# Reading a Binder Interface on a Lumazine-Binding Protein

Our target is a lumazine-binding protein from Chitinophagaceae, and our binder is a small helical protein of 83 residues.

Target sequence: MRPLFLSTLLLFGCANACAQTPETSAKAIVNQLFTAMRNSDSAGIVACFAPGASLKSVTEDKAGNTVVKDTPIPEFASVVGNLPANAADERIVFDNVLIDGNMASIWTPYRFFFKGQFSHCGVDAFLLVKLSNSWKILHILDTRRKENCIENK
Starting binder sequence: QNIIIRITITIQVREFIRRVLKSQLPDLSEEEREELIEELMEELKEEIEEMIEEVEENGDNDDDVFFDYSFEIVRKIKKYLNR

In silico complex, binder last:
């Protein structure tokens, strides 16, 4: 037996998703990245990024000076894409989503789990650009720490 | 204890290299791939010893230490393959 109401609701939901707000579609590319990471999908990871994109991390040297580490996107995708399935699990909350035309910025506190065990936390700051009617990640800047994670509410 | 940590780290690095080589050089025979894995293990011996020391000295989770080093490992693999 095929319930017409359930099929109708799913189709209606799909139509609404296709006409979504810019905020919802911008969030979707961020979620797509973390899904590709969980699936160890190197090509899926690369596909989330705009040409010339960057991934950088704010860290400290041994003297306590702030330094910025740059991880090239192909290197990031190669590392994560060669991990066991479900090993790279980044869990986020969308704390702030700002849209201005074809630009978006998204602030996500995160916790990263490696092979099911807590590894580190911090914040991801995303800069997105809409290219050819598709959101792409242009830059990620993150912080990393083992303690003092931002609490979910 | 020490020997378990060394075995665990060594296996993790070896299996990671195997996955990287399967994706980047899929046409290698199994024999060619195993030979290249051994070359890369030797090239990475200092990193492997550093990882073992971090797990032993800090009591850090071995998976966590591996993940932190995986970025340097990929860089060295790429450099070695392009020599």
């Amino acid at each position: 037996m095929r319930p017409l109401f359930l099929s109708t609701l799913l189709l209606f939901g799909c139509a609404n998703a296709c006409a979504q707000t810019p905020e919802t579609s911008a969030k979707a590319i961020v979620n797509q990245l973390f899904t590709a990471m969980r699936n160890s999908d190197s090509a899926g990871i690369v596909a989330c990024f705009a040409p010339g994109a960057s991934l950088k991390s704010v860290t400290e040297d041994k003297a306590g000076n702030t330094v910025v580490k740059d991880t090239p996107i192909p290197e990031f995708a190669s590392v994560v894409g060669n991990l066991p399935a479900n090993a790279a699990d980044e869990r986020i909350v969308f704390d702030n989503v700002l849209i201005d035309g074809n630009m978006a910025s998204i602030w996500t506190p995160y916790r990263f789990f490696f092979k099911g065990q807590f590894s580190h936390c911090g914040v991801d700051a995303f800069l997105l650009v809409k290219l050819s009617n598709s959101w792409k990640i242009l830059h990620i800047l993150d912080t990393r720490r083992k303690e003092n994670c931002i609490e979910n509410k | 204890q020490n020997i378990i940590i060394r075995i665990t780290i060594t296996i993790q690095v070896r299996e990671f290299i195997r996955r990287v080589l399967k994706s980047q050089l899929p046409d290698l025979s199994e024999e060619e791939r195993e030979e290249l894995i051994e070359e890369l293990m030797e090239e990475l011996k200092e990193e492997i010893e550093e990882m073992i020391e971090e797990v032993e000295e800090n009591g850090d989770n071995d998976d966590d230490v591996f993940f932190d080093y995986s970025f340097e490992i990929v860089r060295k693999i790429k450099k070695y393959l392009n020599r």

Every structure and every outcome here is computed; nobody has measured this binding.

The target's site mixes two characters. F76, V79, L83, F112 and F114 offer nonpolar surface, while E75, N82, K115, S119 and K146 bring charge and polarity. The binder meets it with helix 1, helix 3 and the loop before helix 3. Each step mutates the best design so far, and a mutation is kept only if the prediction improves.

## The aromatic patch: F66 and F67

We begin on helix 3 of the binder with a single mutation, F67→I. F67 packs against the target's L83, F112 and F114. The mutant is predicted to bind much worse, so F67 stays. I67 keeps only F114, and the binder's D63 no longer packs against K115. The lost nonpolar contact, F112 included, is a likely reason.

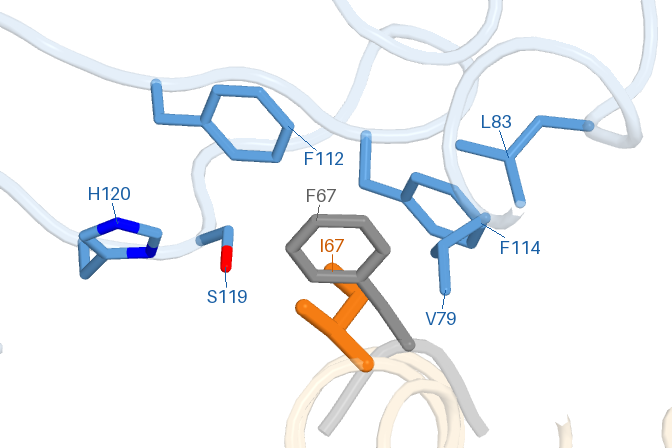
Close-up of F67→I, with the old side chain gray, the new one orange, and the target's V79, L83, F112, F114, S119 and H120 blue. These views use one predicted model apiece and draw its polar contacts as dashes; some don't hold up in repeat predictions, and the text doesn't count them.

Next door, F66 packs against the target's F114. What if that side chain goes altogether, with F66→G? This is predicted to impair binding badly, and F66 is retained. G66 hardly meets F114, and hydrogen bonds from S23 to N82 and from N61 to Q117 disappear. D68 gains a salt bridge with the target's R144, but that does not rescue the prediction. Glycine has no side chain to cover an aromatic surface, which probably matters here.

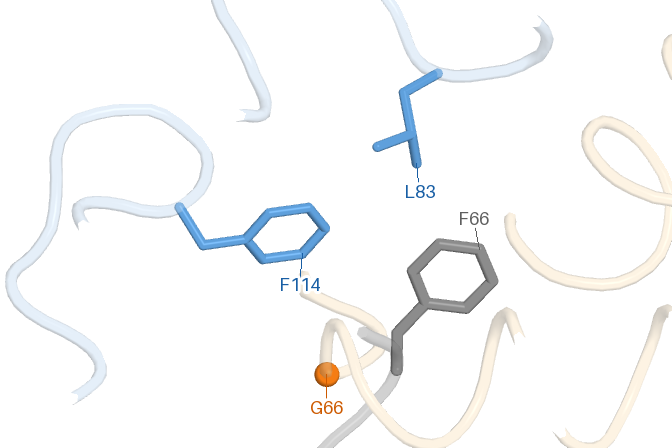
Close-up of F66→G, with the target's L83 and F114.

## The K115 edge: Q12 and its partners

Q12, on helix 1, hydrogen-bonds to the target's K115. At the far end of the interface, R75 on helix 3 packs against E75 of the target and forms a salt bridge with it. This step combines Q12→F with R75→K. The pair comes out far behind in the prediction and is dropped. F12 does pack against F114 and K115, but K75 has little contact with E75 and the salt bridge is gone. Losing that charge pairing may be costly, though the step cannot separate the two mutations.

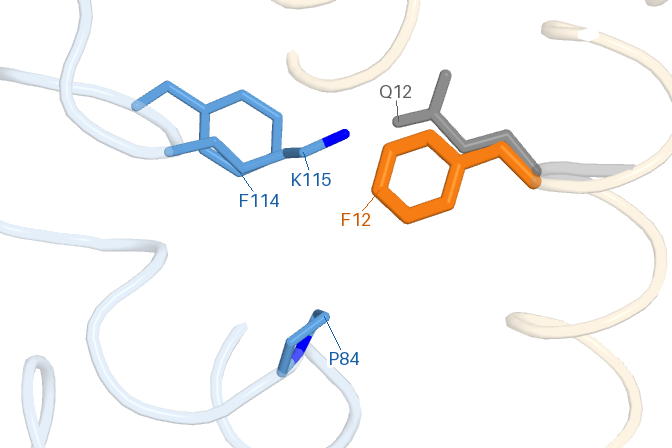
Close-up of Q12→F, with the target's P84, F114 and K115.

Now Q12→M is joined by S70→I. S70, on helix 3, has only slight contact with the target's V79. The double mutant is expected to be a much weaker binder, and neither change is carried forward. The model gives no reliable placement for M12 or I70, so the contacts cannot tell us why.

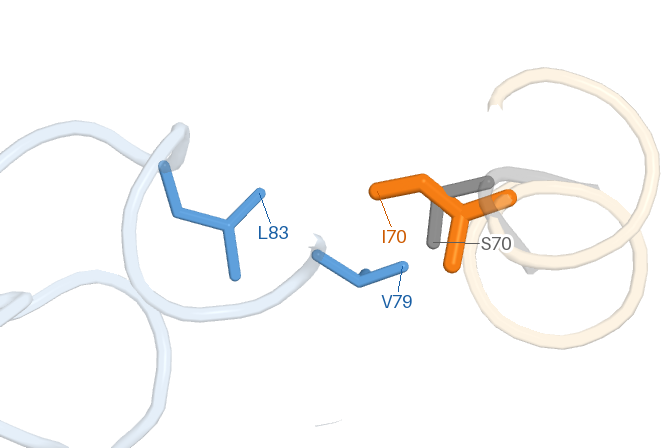
Close-up of S70→I, with the target's V79 and L83.

The next step makes four mutations: Q12→Y, V20→I, Q24→E and F66→S. Before them, Q12 bonds to K115, V20 packs against N82, Q24 hydrogen-bonds to S78, and F66 covers F114. Together they are predicted to impair binding, and all four are set aside. Y12 now reaches F114 and I20 still packs against N82, but E24 has little hold on S78 and S66 makes no lasting contact. Small, polar serine is a poor substitute for phenylalanine beside F114, a plausible part of the loss.

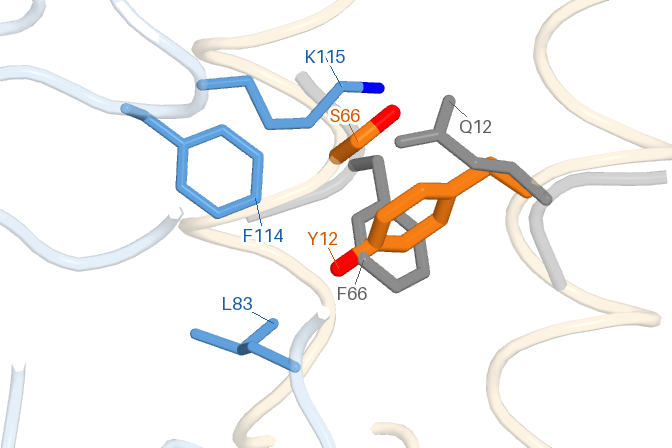
Close-up of Q12→Y and F66→S, with the target's L83, F114 and K115.

Another group follows: Q12→L, V20→I, S23→N and F67→A. S23 is the helix 1 residue that hydrogen-bonds to the target's N82; the other three have the contacts already described. The group is predicted to bind much worse, and the best design so far is unchanged. None of the four new side chains is placed reliably, so the reason stays open.

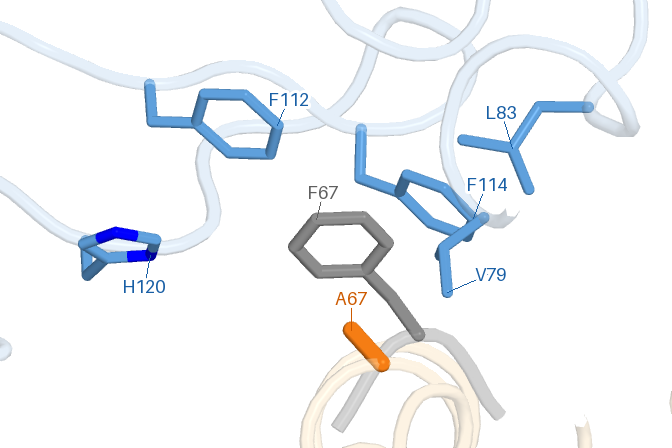
Close-up of F67→A, with the target's V79, L83, F112, F114 and H120.

## Two valines: V20 and V74

V20 sits on helix 1 and packs against N82. Here V20→L is tested alone. The result is expected to be a weaker binder, and V20 remains. L20 still packs against N82, and the backbones of L20 and F16 both hydrogen-bond to it. However, S23 loses its hydrogen bond to N82, and R19 loses its packing there. The larger nonpolar side chain may disturb the polar contacts around N82.

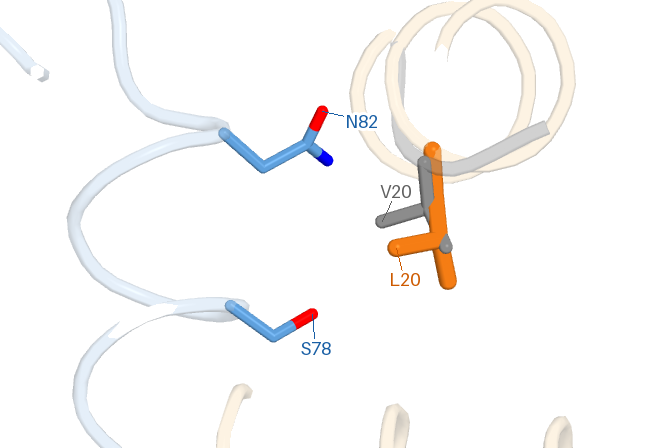
Close-up of V20→L, with the target's S78 and N82.

The other valine, V74 on helix 3, packs against the target's V79. The mutation is V74→Y. This one is predicted to improve binding, so Y74 is carried forward. It packs against E75, S78 and V79 and hydrogen-bonds to S78. Tyrosine's large ring and polar hydroxyl plausibly suit this mix of nonpolar and polar neighbours.

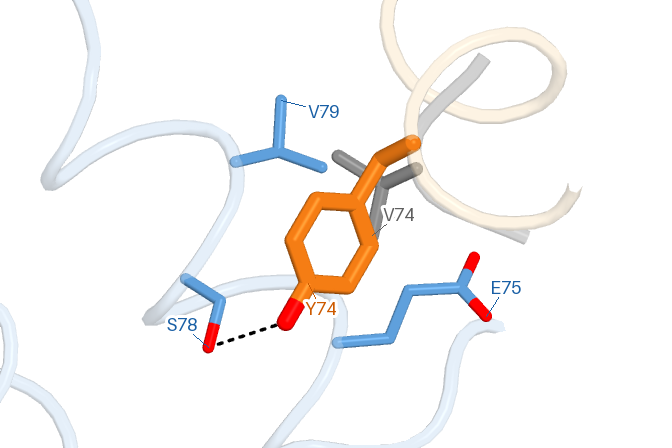
Close-up of V74→Y, with the target's E75, S78 and V79.

## The loop and the face of helix 3

We return to position 67 with F67→L, paired with N61→S in the loop. N61 hydrogen-bonds to the target's Q117, and F67 packs against L83, F112 and F114. The pair comes out ahead in the prediction, and both mutations are kept. L67 holds on to F112 and F114, whereas S61 makes no lasting contact and Q12 loses its bond to K115. Leucine's preserved nonpolar packing may help, but the contacts do not fully explain the gain or show which mutation earns it.

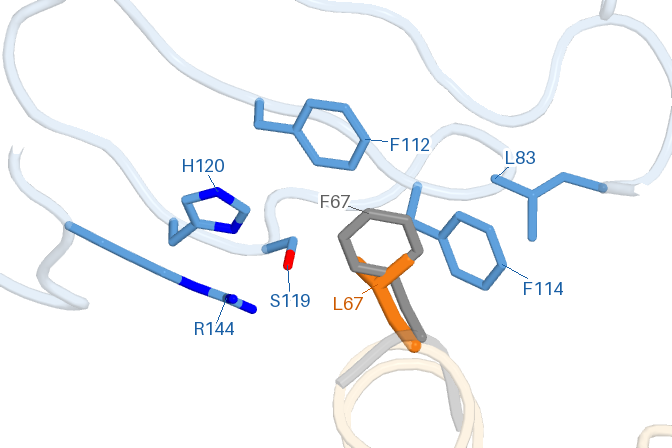
Close-up of F67→L, with the target's L83, F112, F114, S119, H120 and R144.

Back to R75, which still pairs with the target's E75. Now R75→T stands alone. It is predicted to impair binding severely, and R75 stays. T75 makes a hydrogen bond to E75, but it has no charge to offer. An uncharged side chain is probably a weak replacement opposite a glutamate.

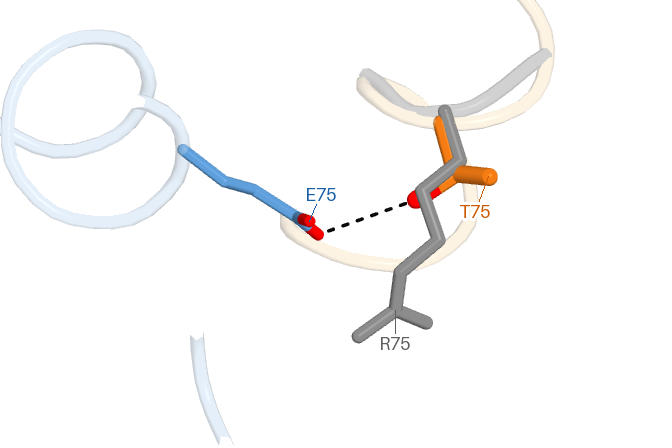
Close-up of R75→T, with the target's E75.

Four mutations come next: V20→H, D63→M, D64→L and F71→Y. V20 packs against N82. D63, on helix 3, packs against F114 and K115 and has a salt bridge with K115; its neighbour D64 packs against and hydrogen-bonds to S119, with a salt bridge to K146. F71 packs against the target's T71, E75, F76 and V79. The group is predicted to bind worse, and none of it is kept. H20 hydrogen-bonds to N82, M63 and L64 pack widely, and Y71 keeps all its neighbours. Yet S23 loses its bond to N82, and methionine cannot replace D63's charge facing K115, which may be one cost among several.

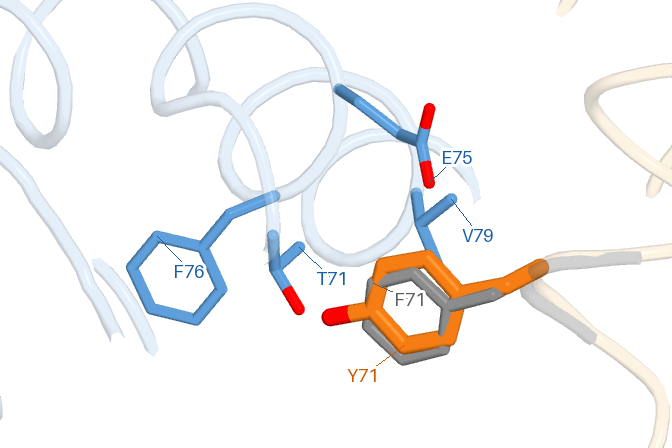
Close-up of F71→Y, with the target's T71, E75, F76 and V79.

Consider Q12→I, S23→T, L67→Y and F71→W together. Q12 now has only faint contact with F114 and K115; S23 bonds to N82; L67 packs against F112 and F114; F71 has the four neighbours just named. The combination is expected to be a far weaker binder and is discarded. T23 keeps the hydrogen bond, and Y67 adds L83. I12 finds no lasting contact, W71 loses E75, and F16 and R19 on helix 1 each lose a contact. Larger rings at 67 and 71 may fit poorly, but nothing here isolates them.

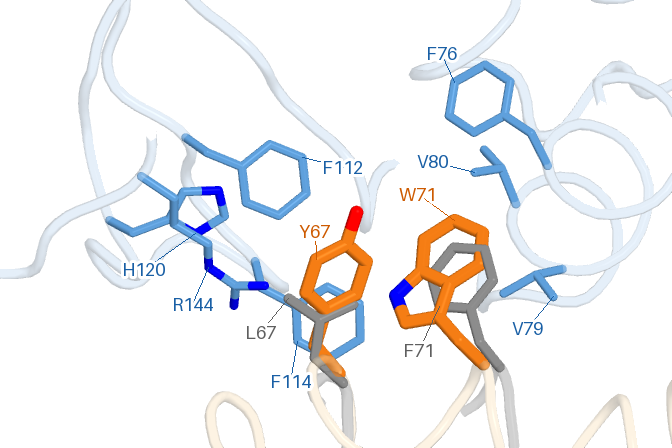
Close-up of F71→W and L67→Y, with the target's F76, V79, V80, F112, F114, H120 and R144.

## Helix 1 and the S119 corner

F16, on helix 1, packs against V79 and N82, while T8, nearer the start of that helix, has no lasting contact with the target. This step makes F16→Y and T8→S. The prediction is essentially level, so the best design so far stands. Y16 keeps N82 but gives up V79, and S8 remains out of contact. Both swaps are modest, and tyrosine retains the aromatic ring, which may be why little changes.

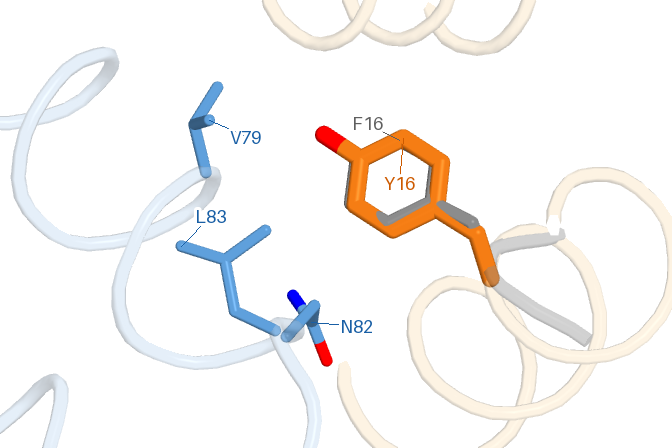
Close-up of F16→Y, with the target's V79, N82 and L83.

On helix 3, L67→I is combined with F71→L. L67 packs against F112 and F114, and F71 against T71, E75, F76 and V79. The pair is predicted to bind much worse, and the original residues stay. I67 reaches L83 and F114 but loses F112; L71 loses F76 and V79. Less nonpolar contact is a reasonable explanation, shared between the two positions.

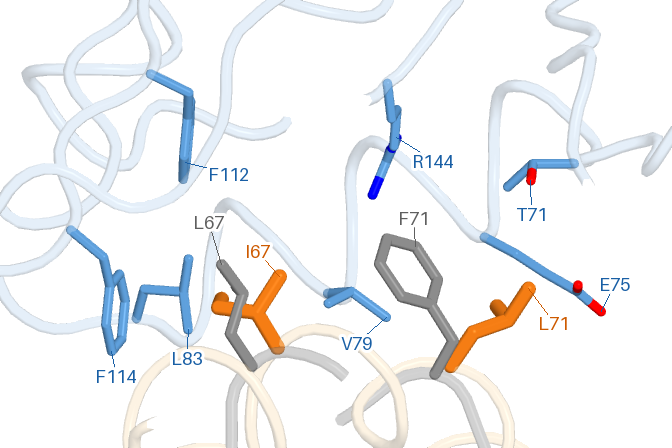
Close-up of F71→L and L67→I, with the target's T71, E75, V79, L83, F112, F114 and R144.

Now F16→Y returns, with Q12→I, D60→E and D64→L. F16 packs against V79 and N82, Q12 has faint contact with F114 and K115, and loop residue D60 has none that lasts. D64 touches S119 and pairs with K146. Together they are predicted to improve binding, and all four are carried forward. L64 gives up its polar bonds but packs against F114, Q117 and S119. S61 now bonds to Q117, and Y16 keeps N82; I12 and E60 make no lasting contact. Nonpolar leucine beside F114 may contribute, though the gain belongs to the group.

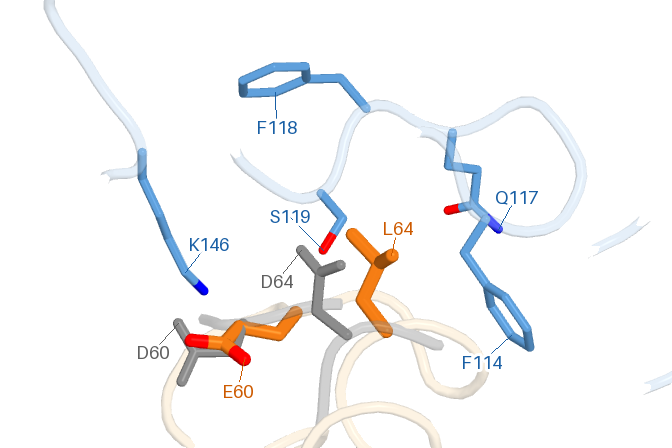
Close-up of D64→L and D60→E, with the target's F114, Q117, F118, S119 and K146.

This step joins Y16→F, V20→I, S23→I and F66→Y. Y16 and V20 pack against N82, S23 hydrogen-bonds to it, and F66 packs against L83 and F114. The set comes out far behind in the prediction, and all four are rejected. F16 and I20 still pack against N82, but I23 scarcely meets it and Y66 loses L83. Isoleucine's side chain cannot hydrogen-bond to N82, a likely contributor among the four.

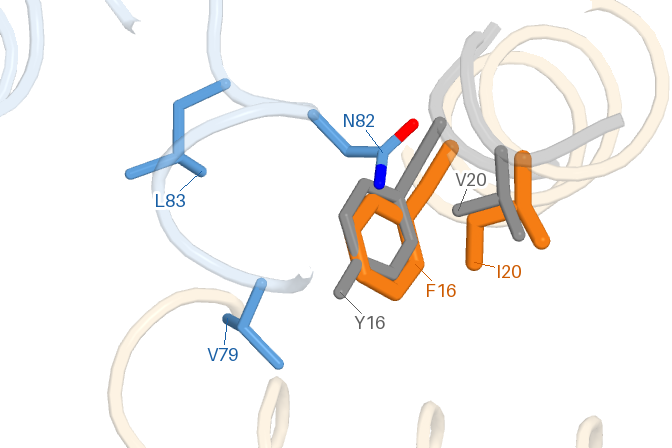
Close-up of Y16→F and V20→I, with the target's V79, N82 and L83.

## What this target wants from a binder

The overall best is the design that carries Q12→I, F16→Y, D60→E, N61→S, D64→L, F67→L and V74→Y. It is predicted to bind far better than the start.

Final binder sequence: QNIIIRITITIIVREYIRRVLKSQLPDLSEEEREELIEELMEELKEEIEEMIEEVEENGESDDLVFLDYSFEIYRKIKKYLNR

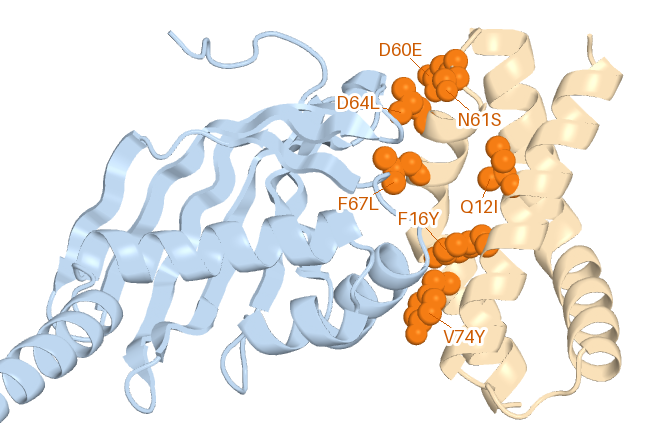
The whole final complex, with the target pale blue, the binder pale orange, and the side chains that differ from the start as orange spheres.

The predictions favor a nonpolar strip on helix 3. F66 should stay phenylalanine: glycine alone is predicted to be much worse, and serine and tyrosine appear only in losing groups. At 67, leucine is favored and isoleucine is best avoided. F71 also looks worth keeping, although its replacements were never tested alone.

At the strip's end, they favor a tyrosine at 74, the clearest single gain, and an arginine at 75 opposite the target's E75. Threonine loses the charge, and lysine, tried only beside another mutation, loses the salt bridge.

Around N82, they favor a compact valine at 20, a hydrogen-bonding serine at 23 and an aromatic ring at 16. Larger side chains at 20 bring no predicted gain.

Near K115, keeping D63's negative charge seems prudent, on the evidence of one mixed step. Leucine at 64 and serine at 61 belong to favored designs, but their separate effects are unknown. Position 12 carries little of the final interface, so it is a poor place to seek new contacts.